# Nanobody substitutions at the interface with 6-carboxy-5,6,7,8-tetrahydropterin synthase

The target was 6-carboxy-5,6,7,8-tetrahydropterin synthase from Actinomycetes.

Target sequence: MLTITKEFHFSSSHVLDRLPEGHPCARMHGHNYVVVLELSAPRAELNHAGFVRDYRELDVFKKWLDDTLDHRHLNEVMDGVSPSAENLAVWIHDLWREQLPELTAVRVSETPKTWVVYRPAPLRGPAG

Starting nanobody, numbered sequentially: QVQLVETGGGLVQAGGSLRLSCVASGGTSNIFSMGWFRQAPGKERDFVAGIYFASDVTYYQDSVKGRFTISRDNAKNTVYLQMNSLKPEDTAVYYCKAKVRTPSNPLTLDDVWGRGTLVTVSS

Backbone model:
């Protein structure tokens, strides 16, 4: 099993919904997010050039990030879902899994030292 | 066009239980997620619970965690909301909502709403 990764960045905002009204930090806050896509394939399933996937084919994901999340208010984009890094990782994975069948994990960070990794449990296919 | 029909609302005493159902029809293979919202008289429509269709990951408003459970029956295109330990403040019209992939761009999601079902919790 070979895995490639590509890192993407966007900036977005949200409201901290657990702070008291009138608190100085109860207003909109901006975060710089890092998203890493992990794509995996067995060595026998590499493409003609010997790649899991050409990194340039992920430009559609970058454009989608720029159009959908970058400089947006995440509370509105993620309608009803708390905009935590955990929820964002699941949301991105579930939205993109059909377009990127090699996608095995999504990692999200909103601070330099902390990361969420959403790695879906292996599907129970026909054999198991 | 996806269409949603809610059932299961009614009158129940505090501490009781109800099970809401939302049946989806038309283009149901395009459903990304479904969930429940509620609107009490004079209040804004608020999120209650949701479920992603690809992963079956569920998520809840804090005020209902441990009391409400969202689930689905994929064979019947139905999402349920099991509401236990009901309180008078749970009184509201409950709406089913779906996020549906658009035909031209499956990465773009449209909202579809049901008509709502009334839940009244009496003391």
């Amino acid at each position: 099993m070979l895995t490639i990764t590509k890192e993407f960045h966007f900036s977005s905002s949200h409201v901290l919904d657990r702070l008291p009204e009138g608190h100085p930090c109860a207003r909109m806050h901006g975060h710089n997010y890092v998203v890493v896509l992990e794509l995996s394939a067995p060595r026998a399933e590499l493409n003609h050039a010997g790649f899991v996937r050409d990194y340039r084919e992920l430009d559609v994901f970058k454009k989608w990030l720029d159009d959908t999340l970058d400089h947006r208010h995440l509370n509105e984009v993620m309608d009803g879902v708390s905009p935590s890094a955990e929820n964002l990782a699941v949301w991105i994975h579930d939205l993109w899994r059909e377009q990127l069948p090699e996608l095995t994990a999504v990692r999200v960070s909103e601070t330099p030292k902390t990361w969420v990794v959403y790695r879906p449990a292996p599907l129970r296919g026909p054999a198991g | 066009q996806v269409q949603l029909v809610e059932t299961g609302g009614g009158l129940v005493q505090a501490g009781g239980s109800l099970r809401l159902s939302c049946v989806a029809s038309g283009g149901t293979s395009n459903i990304f997620s479904m969930g429940w919202f509620r609107q009490a008289p004079g209040k804004e429509r608020d999120f209650v619970a949701g479920i992603y269709f690809a992963s079956d990951v569920t998520y809840y408003q804090d005020s209902v965690k441990g009391r409400f459970t969202i689930s689905r029956d994929n064979a019947k295109n139905t999402v349920y909301l099991q509401m236990n330990s009901l309180k008078p403040e749970d009184t509201a019209v409950y709406y089913c909502k779906a996020k549906v992939r658009t035909p031209s761009n499956p990465l773009t999601l449209d909202d579809v709403w049901g008509r709502g079902t009334l839940v009244t919790v009496s003391s």

All structures and outcomes were computed rather than measured, with the effect of each substitution inferred from how a prediction model rated the interface.

## CDR3 and CDR2 contacts

The first mutant carried L107V in CDR3, where the leucine had rested against target L95, W96 and Q99. It ranked better than the starting design, and V107 was carried forward. The valine kept L95 and W96 and met target W64 in place of Q99, suggesting that a shorter, branched side chain fitted this hydrophobic patch more closely. Elsewhere, binder R101 gained a salt bridge to target E98 and binder Y59 reached target N87. Binder Y52 lost target V90, and binder D111 no longer lay close to the like charge of target D79.

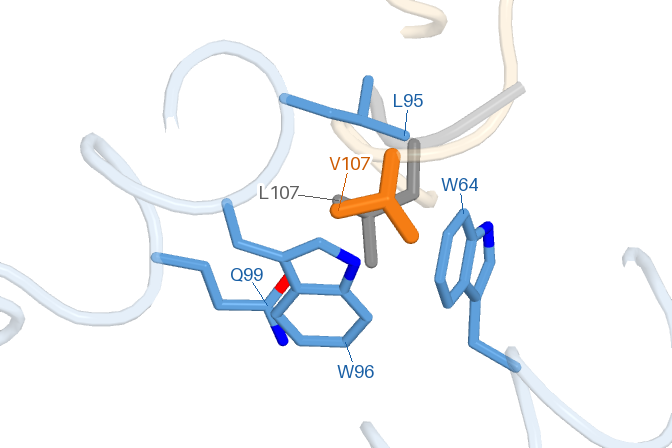
L107V beside target W64, L95, W96 and Q99, with the old side chain in gray, the new one in orange and target residues in blue. Throughout, dashed lines are the polar contacts of just the one model drawn; the text counts only contacts that most of the models share.

S55L+D111S altered a CDR2 serine that hydrogen-bonded to target D94 and a CDR3 aspartate that had no steady partner. The mutant scored level with the best design so far and was not retained. The nanobody adopted a different pose, with its L55 against target V60 and W64 and its S111 still lacking a stable contact, so the result said little about either substitution in the original pose.

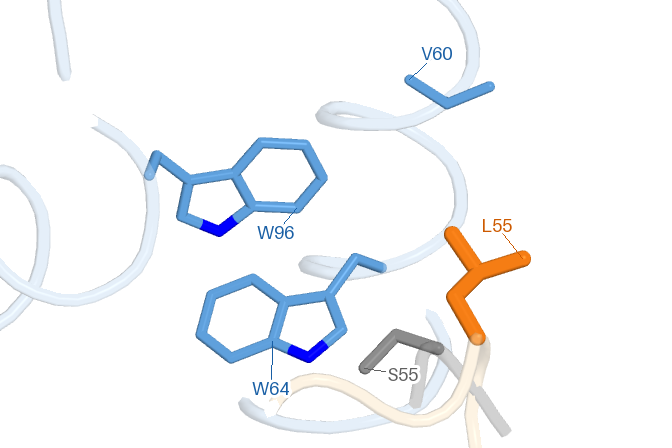
S55L with target V60, W64 and W96, the old binder superimposed on the new pose.

In K97S+L109I, the replaced CDR3 residues had formed a salt bridge with target D79 (K97) and a hydrophobic contact with target L95 (L109). The predicted effect was strongly negative, and the model could not place the nanobody reliably. Loss of the charge pair was a plausible cause, but the altered branching of isoleucine could also have mattered, and neither substitution was tested alone.

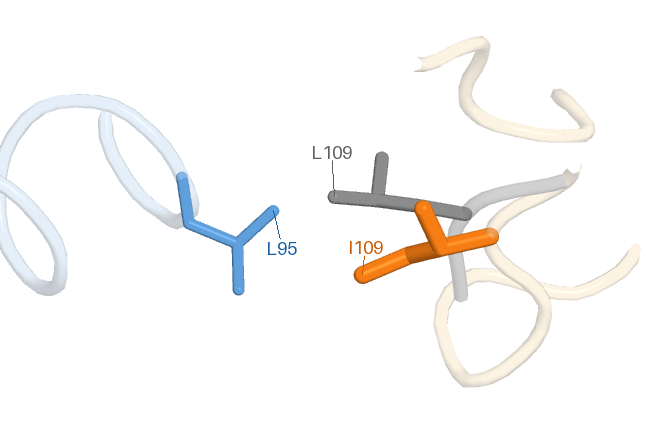
L109I near target L95, with the mutant superimposed on the earlier design's pose.

Y52L replaced a CDR2 tyrosine that lay against target W91. The modelled interface improved, and this mutant, which also carried V107, became the best design so far. Leucine preserved the W91 contact and added one with target D94. A smaller nonpolar side chain may have settled against this helix more easily than the tyrosine ring.

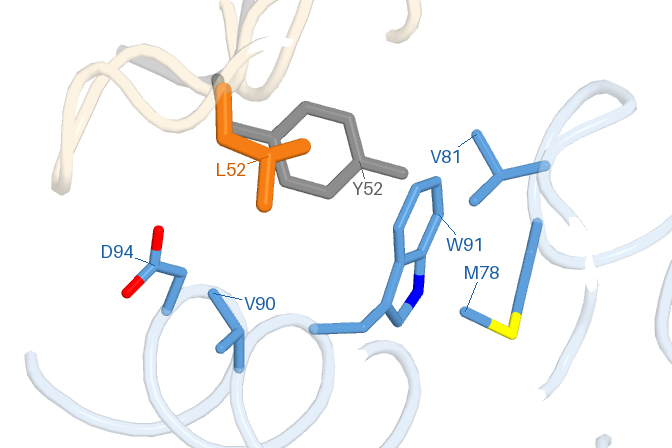
Y52L among target M78, V81, V90, W91 and D94.

## The surface around target W91 and D79

F32L+Y59H changed two aromatic residues of the binder: F32 in CDR1 had covered target W91, D94 and L95, and Y59 in CDR2 had touched target V81 and N87. This mutant scored far below the best design so far. No trustworthy pose emerged. Both replacements were smaller and probably offered less surface for packing, although this mutant could not separate their effects.

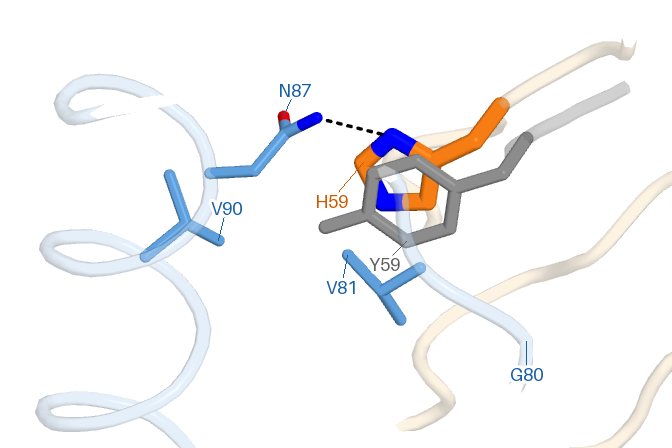
Y59H with target G80, V81, N87 and V90.

K99R exchanged a CDR3 lysine that contacted target D79 and W91. The ranking was essentially unchanged, and lysine was kept. Arginine stayed against D79 and, instead of touching W91, hydrogen-bonded to the backbone of target V77. Either long, positively charged side chain thus appeared to suit the neighbourhood of the acidic D79.

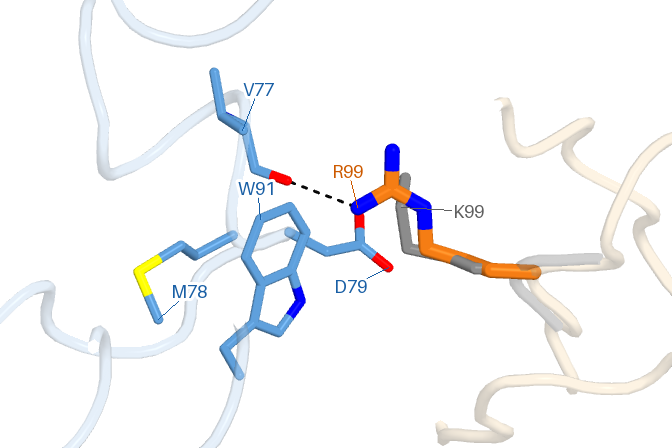
K99R alongside target V77, M78, D79 and W91.

K99F put an aromatic ring in place of the same lysine between target D79 and W91. It was predicted to destabilize the complex severely. The phenylalanine still touched D79 but not W91. Because arginine had given up W91 without penalty, the likelier explanation was that a rigid, uncharged ring made a poor neighbour for the carboxylate.

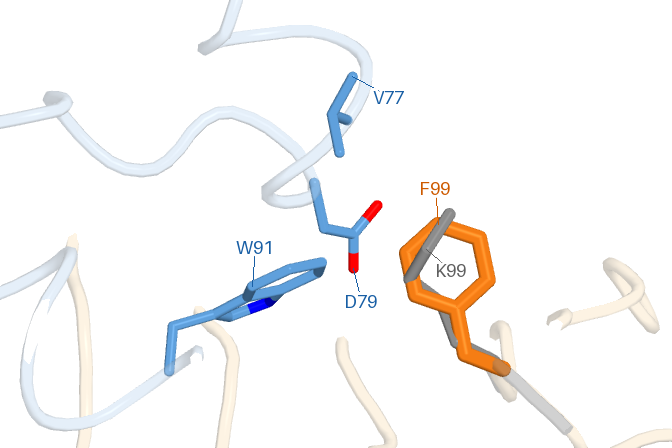
K99F next to target V77, D79 and W91.

F32L was then tested alone, changing the ring that spanned target W91, D94 and L95. The modelled interface deteriorated sharply, and the prediction gave no dependable binding mode. Leucine presumably could not reproduce the broad, flat face of phenylalanine. This substitution was enough to account for the F32L+Y59H result, leaving the effect of histidine at binder position 59 unknown.

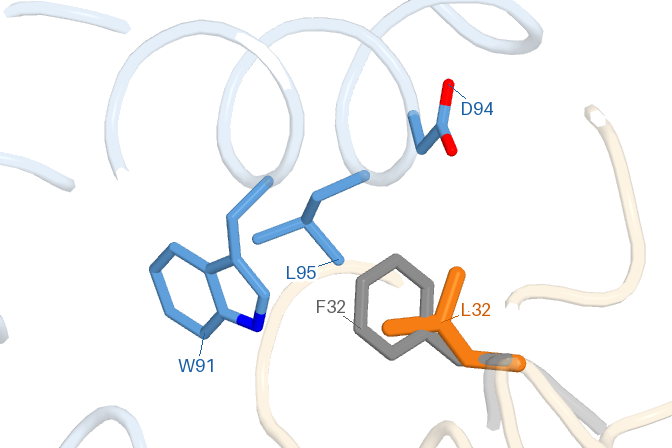
F32L facing target W91, D94 and L95.

With K99P, proline replaced the lysine contacting target D79 and W91. The mutant ranked far worse. The pose shifted, and the proline only grazed D79. Like phenylalanine, it lacked the positive charge, and its shorter reach and constrained backbone may have added to the cost.

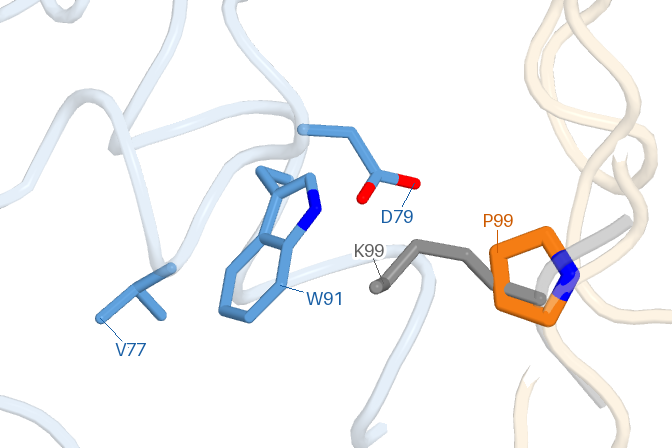
K99P with target V77, D79 and W91.

## CDR2 and the tip of CDR3

Y59M replaced the binder tyrosine lying on target V81 and N87, and its predicted effect was strongly negative. Methionine lost V81 and made only marginal contact with N87. A slender, flexible chain was probably a poor substitute for a ring that bridged the two residues.

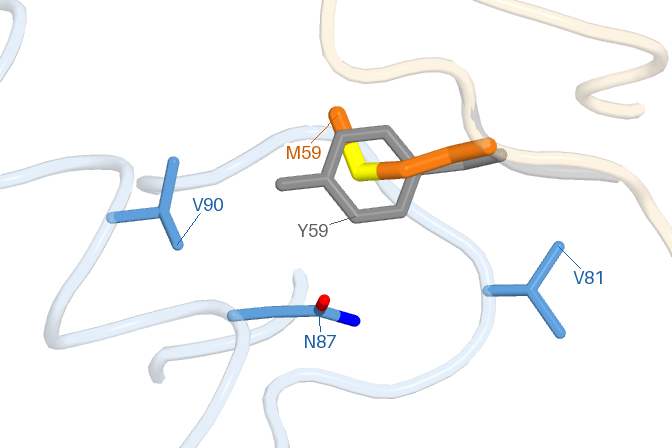
Y59M near target V81, N87 and V90.

P106T changed a CDR3 proline that sat against target Q99. It scored about the same as the best design so far and was not adopted. The threonine and the neighbouring binder N105 each formed a hydrogen bond to Q99, and binder R101 gained packing against target E98. The contacts did not explain the lack of improvement, although exposed hydrogen bonds often add little because they replace bonds to water.

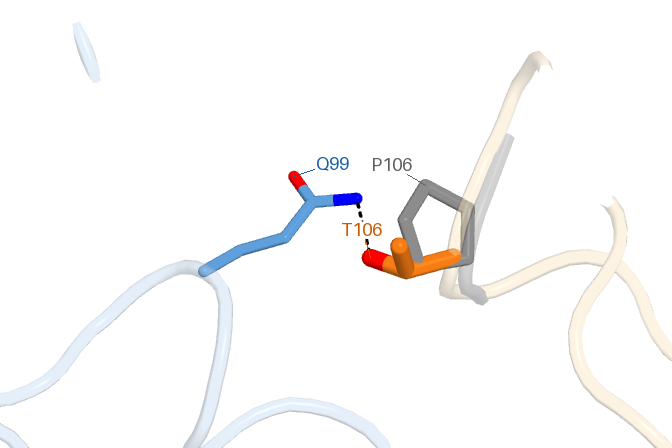
P106T beside target Q99.

V57G removed the CDR2 side chain that touched target V90. The mutant ranked worse. Glycine made no lasting contact with the target, so the cost probably reflected the lost hydrophobic pairing, perhaps together with a more flexible backbone.

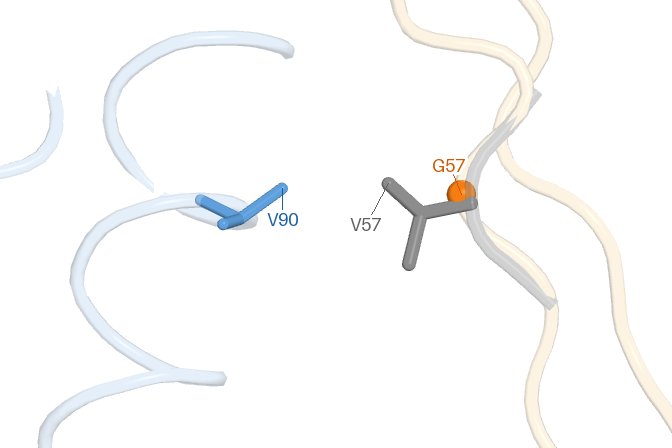
V57G opposite target V90.

L52D introduced a carboxylate where the binder leucine had met target W91 and D94. The modelled interface deteriorated drastically, leaving the position of the nanobody uncertain. In the earlier pose, aspartate would have placed a negative charge beside D94 and taken nonpolar surface away from W91, which could explain why it fared so differently from leucine and tyrosine.

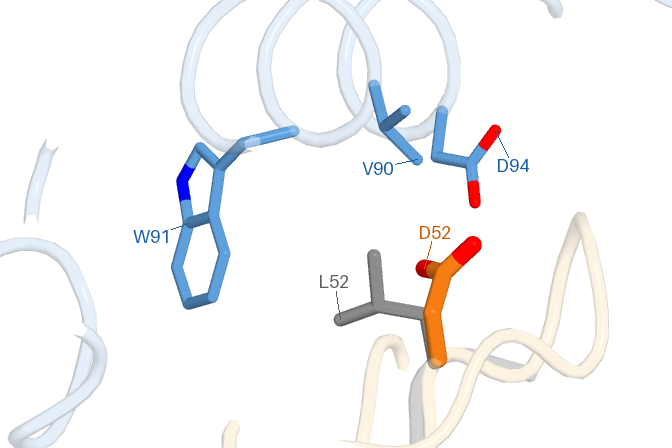
L52D with target V90, W91 and D94, the mutant overlaid on the earlier design's pose.

Y59L returned to the tyrosine bridging target V81 and N87. It scored below the best design so far, though by less than Y59M had. Leucine held V81 but lost N87. Each aliphatic replacement therefore covered only part of the tyrosine's footprint, and keeping V81 may have softened the loss.

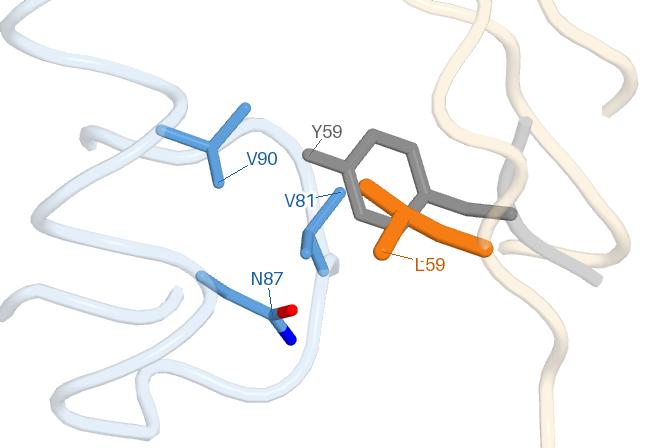
Y59L alongside target V81, N87 and V90.

A54L+S55L enlarged adjacent CDR2 residues. The alanine had touched target D94 and R97, and the serine had made side-chain and backbone hydrogen bonds to D94. The pair was predicted to stabilize the complex, and both substitutions were kept. Binder L54 retained D94 and R97, while binder L55 gave up the hydrogen bonds and reached target P120. Added nonpolar surface may have outweighed the lost polar contacts, but neither leucine was tested alone.

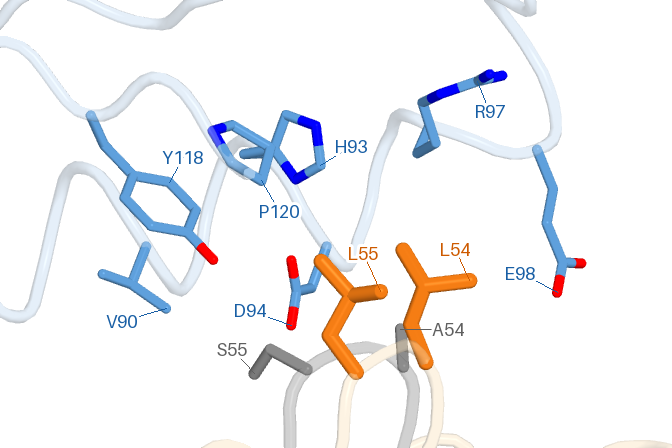
A54L+S55L with target V90, H93, D94, R97, E98, Y118 and P120.

## The assembled interface

The best design overall carried Y52L+A54L+S55L+L107V. It ranked far better than the starting nanobody, and its interface was predicted with confidence.

Final sequence: QVQLVETGGGLVQAGGSLRLSCVASGGTSNIFSMGWFRQAPGKERDFVAGILFLLDVTYYQDSVKGRFTISRDNAKNTVYLQMNSLKPEDTAVYYCKAKVRTPSNPVTLDDVWGRGTLVTVSS

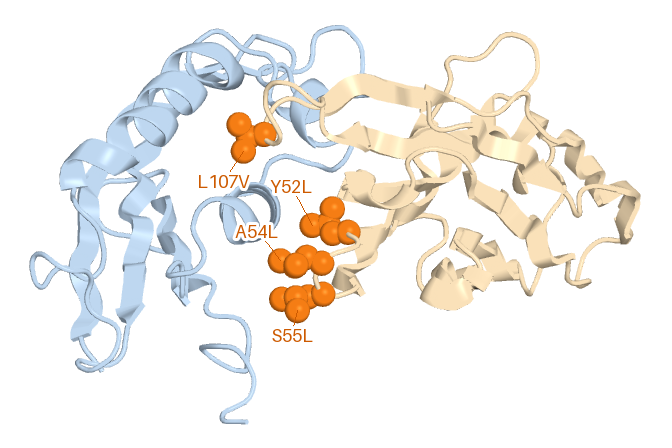
The whole final complex, with the target in pale blue, the binder in pale orange and side chains that differ from the start as orange spheres.

The predictions favored nonpolar coverage of the target helix bearing V90, W91, D94 and L95. On the binder, this meant phenylalanine at 32, leucine at 52 and valine at 57, with L109 also meeting target L95. Valine was preferred to leucine at binder position 107, beside target W64 and W96. Tyrosine suited position 59, bridging target V81 and N87, and the leucine pair at 54 and 55 extended coverage to target P120.

Charged contacts flanked this core. Near target D79, the predictions favored lysine or arginine at binder position 99 and retention of the K97 and L109 combination, in which the lysine supplied a salt bridge. Binder R101 paired with target E98 and hydrogen-bonded to the backbone of D94 and L95, while framework F37 and F47 covered the target loop from D79 to V81; these three binder residues were never varied.

Extra hydrogen bonds to target Q99 brought no predicted gain. The predictions argued against aliphatic replacements for binder F32 or Y59, glycine at 57, an acidic side chain at 52, and loss of the positive charge at 99.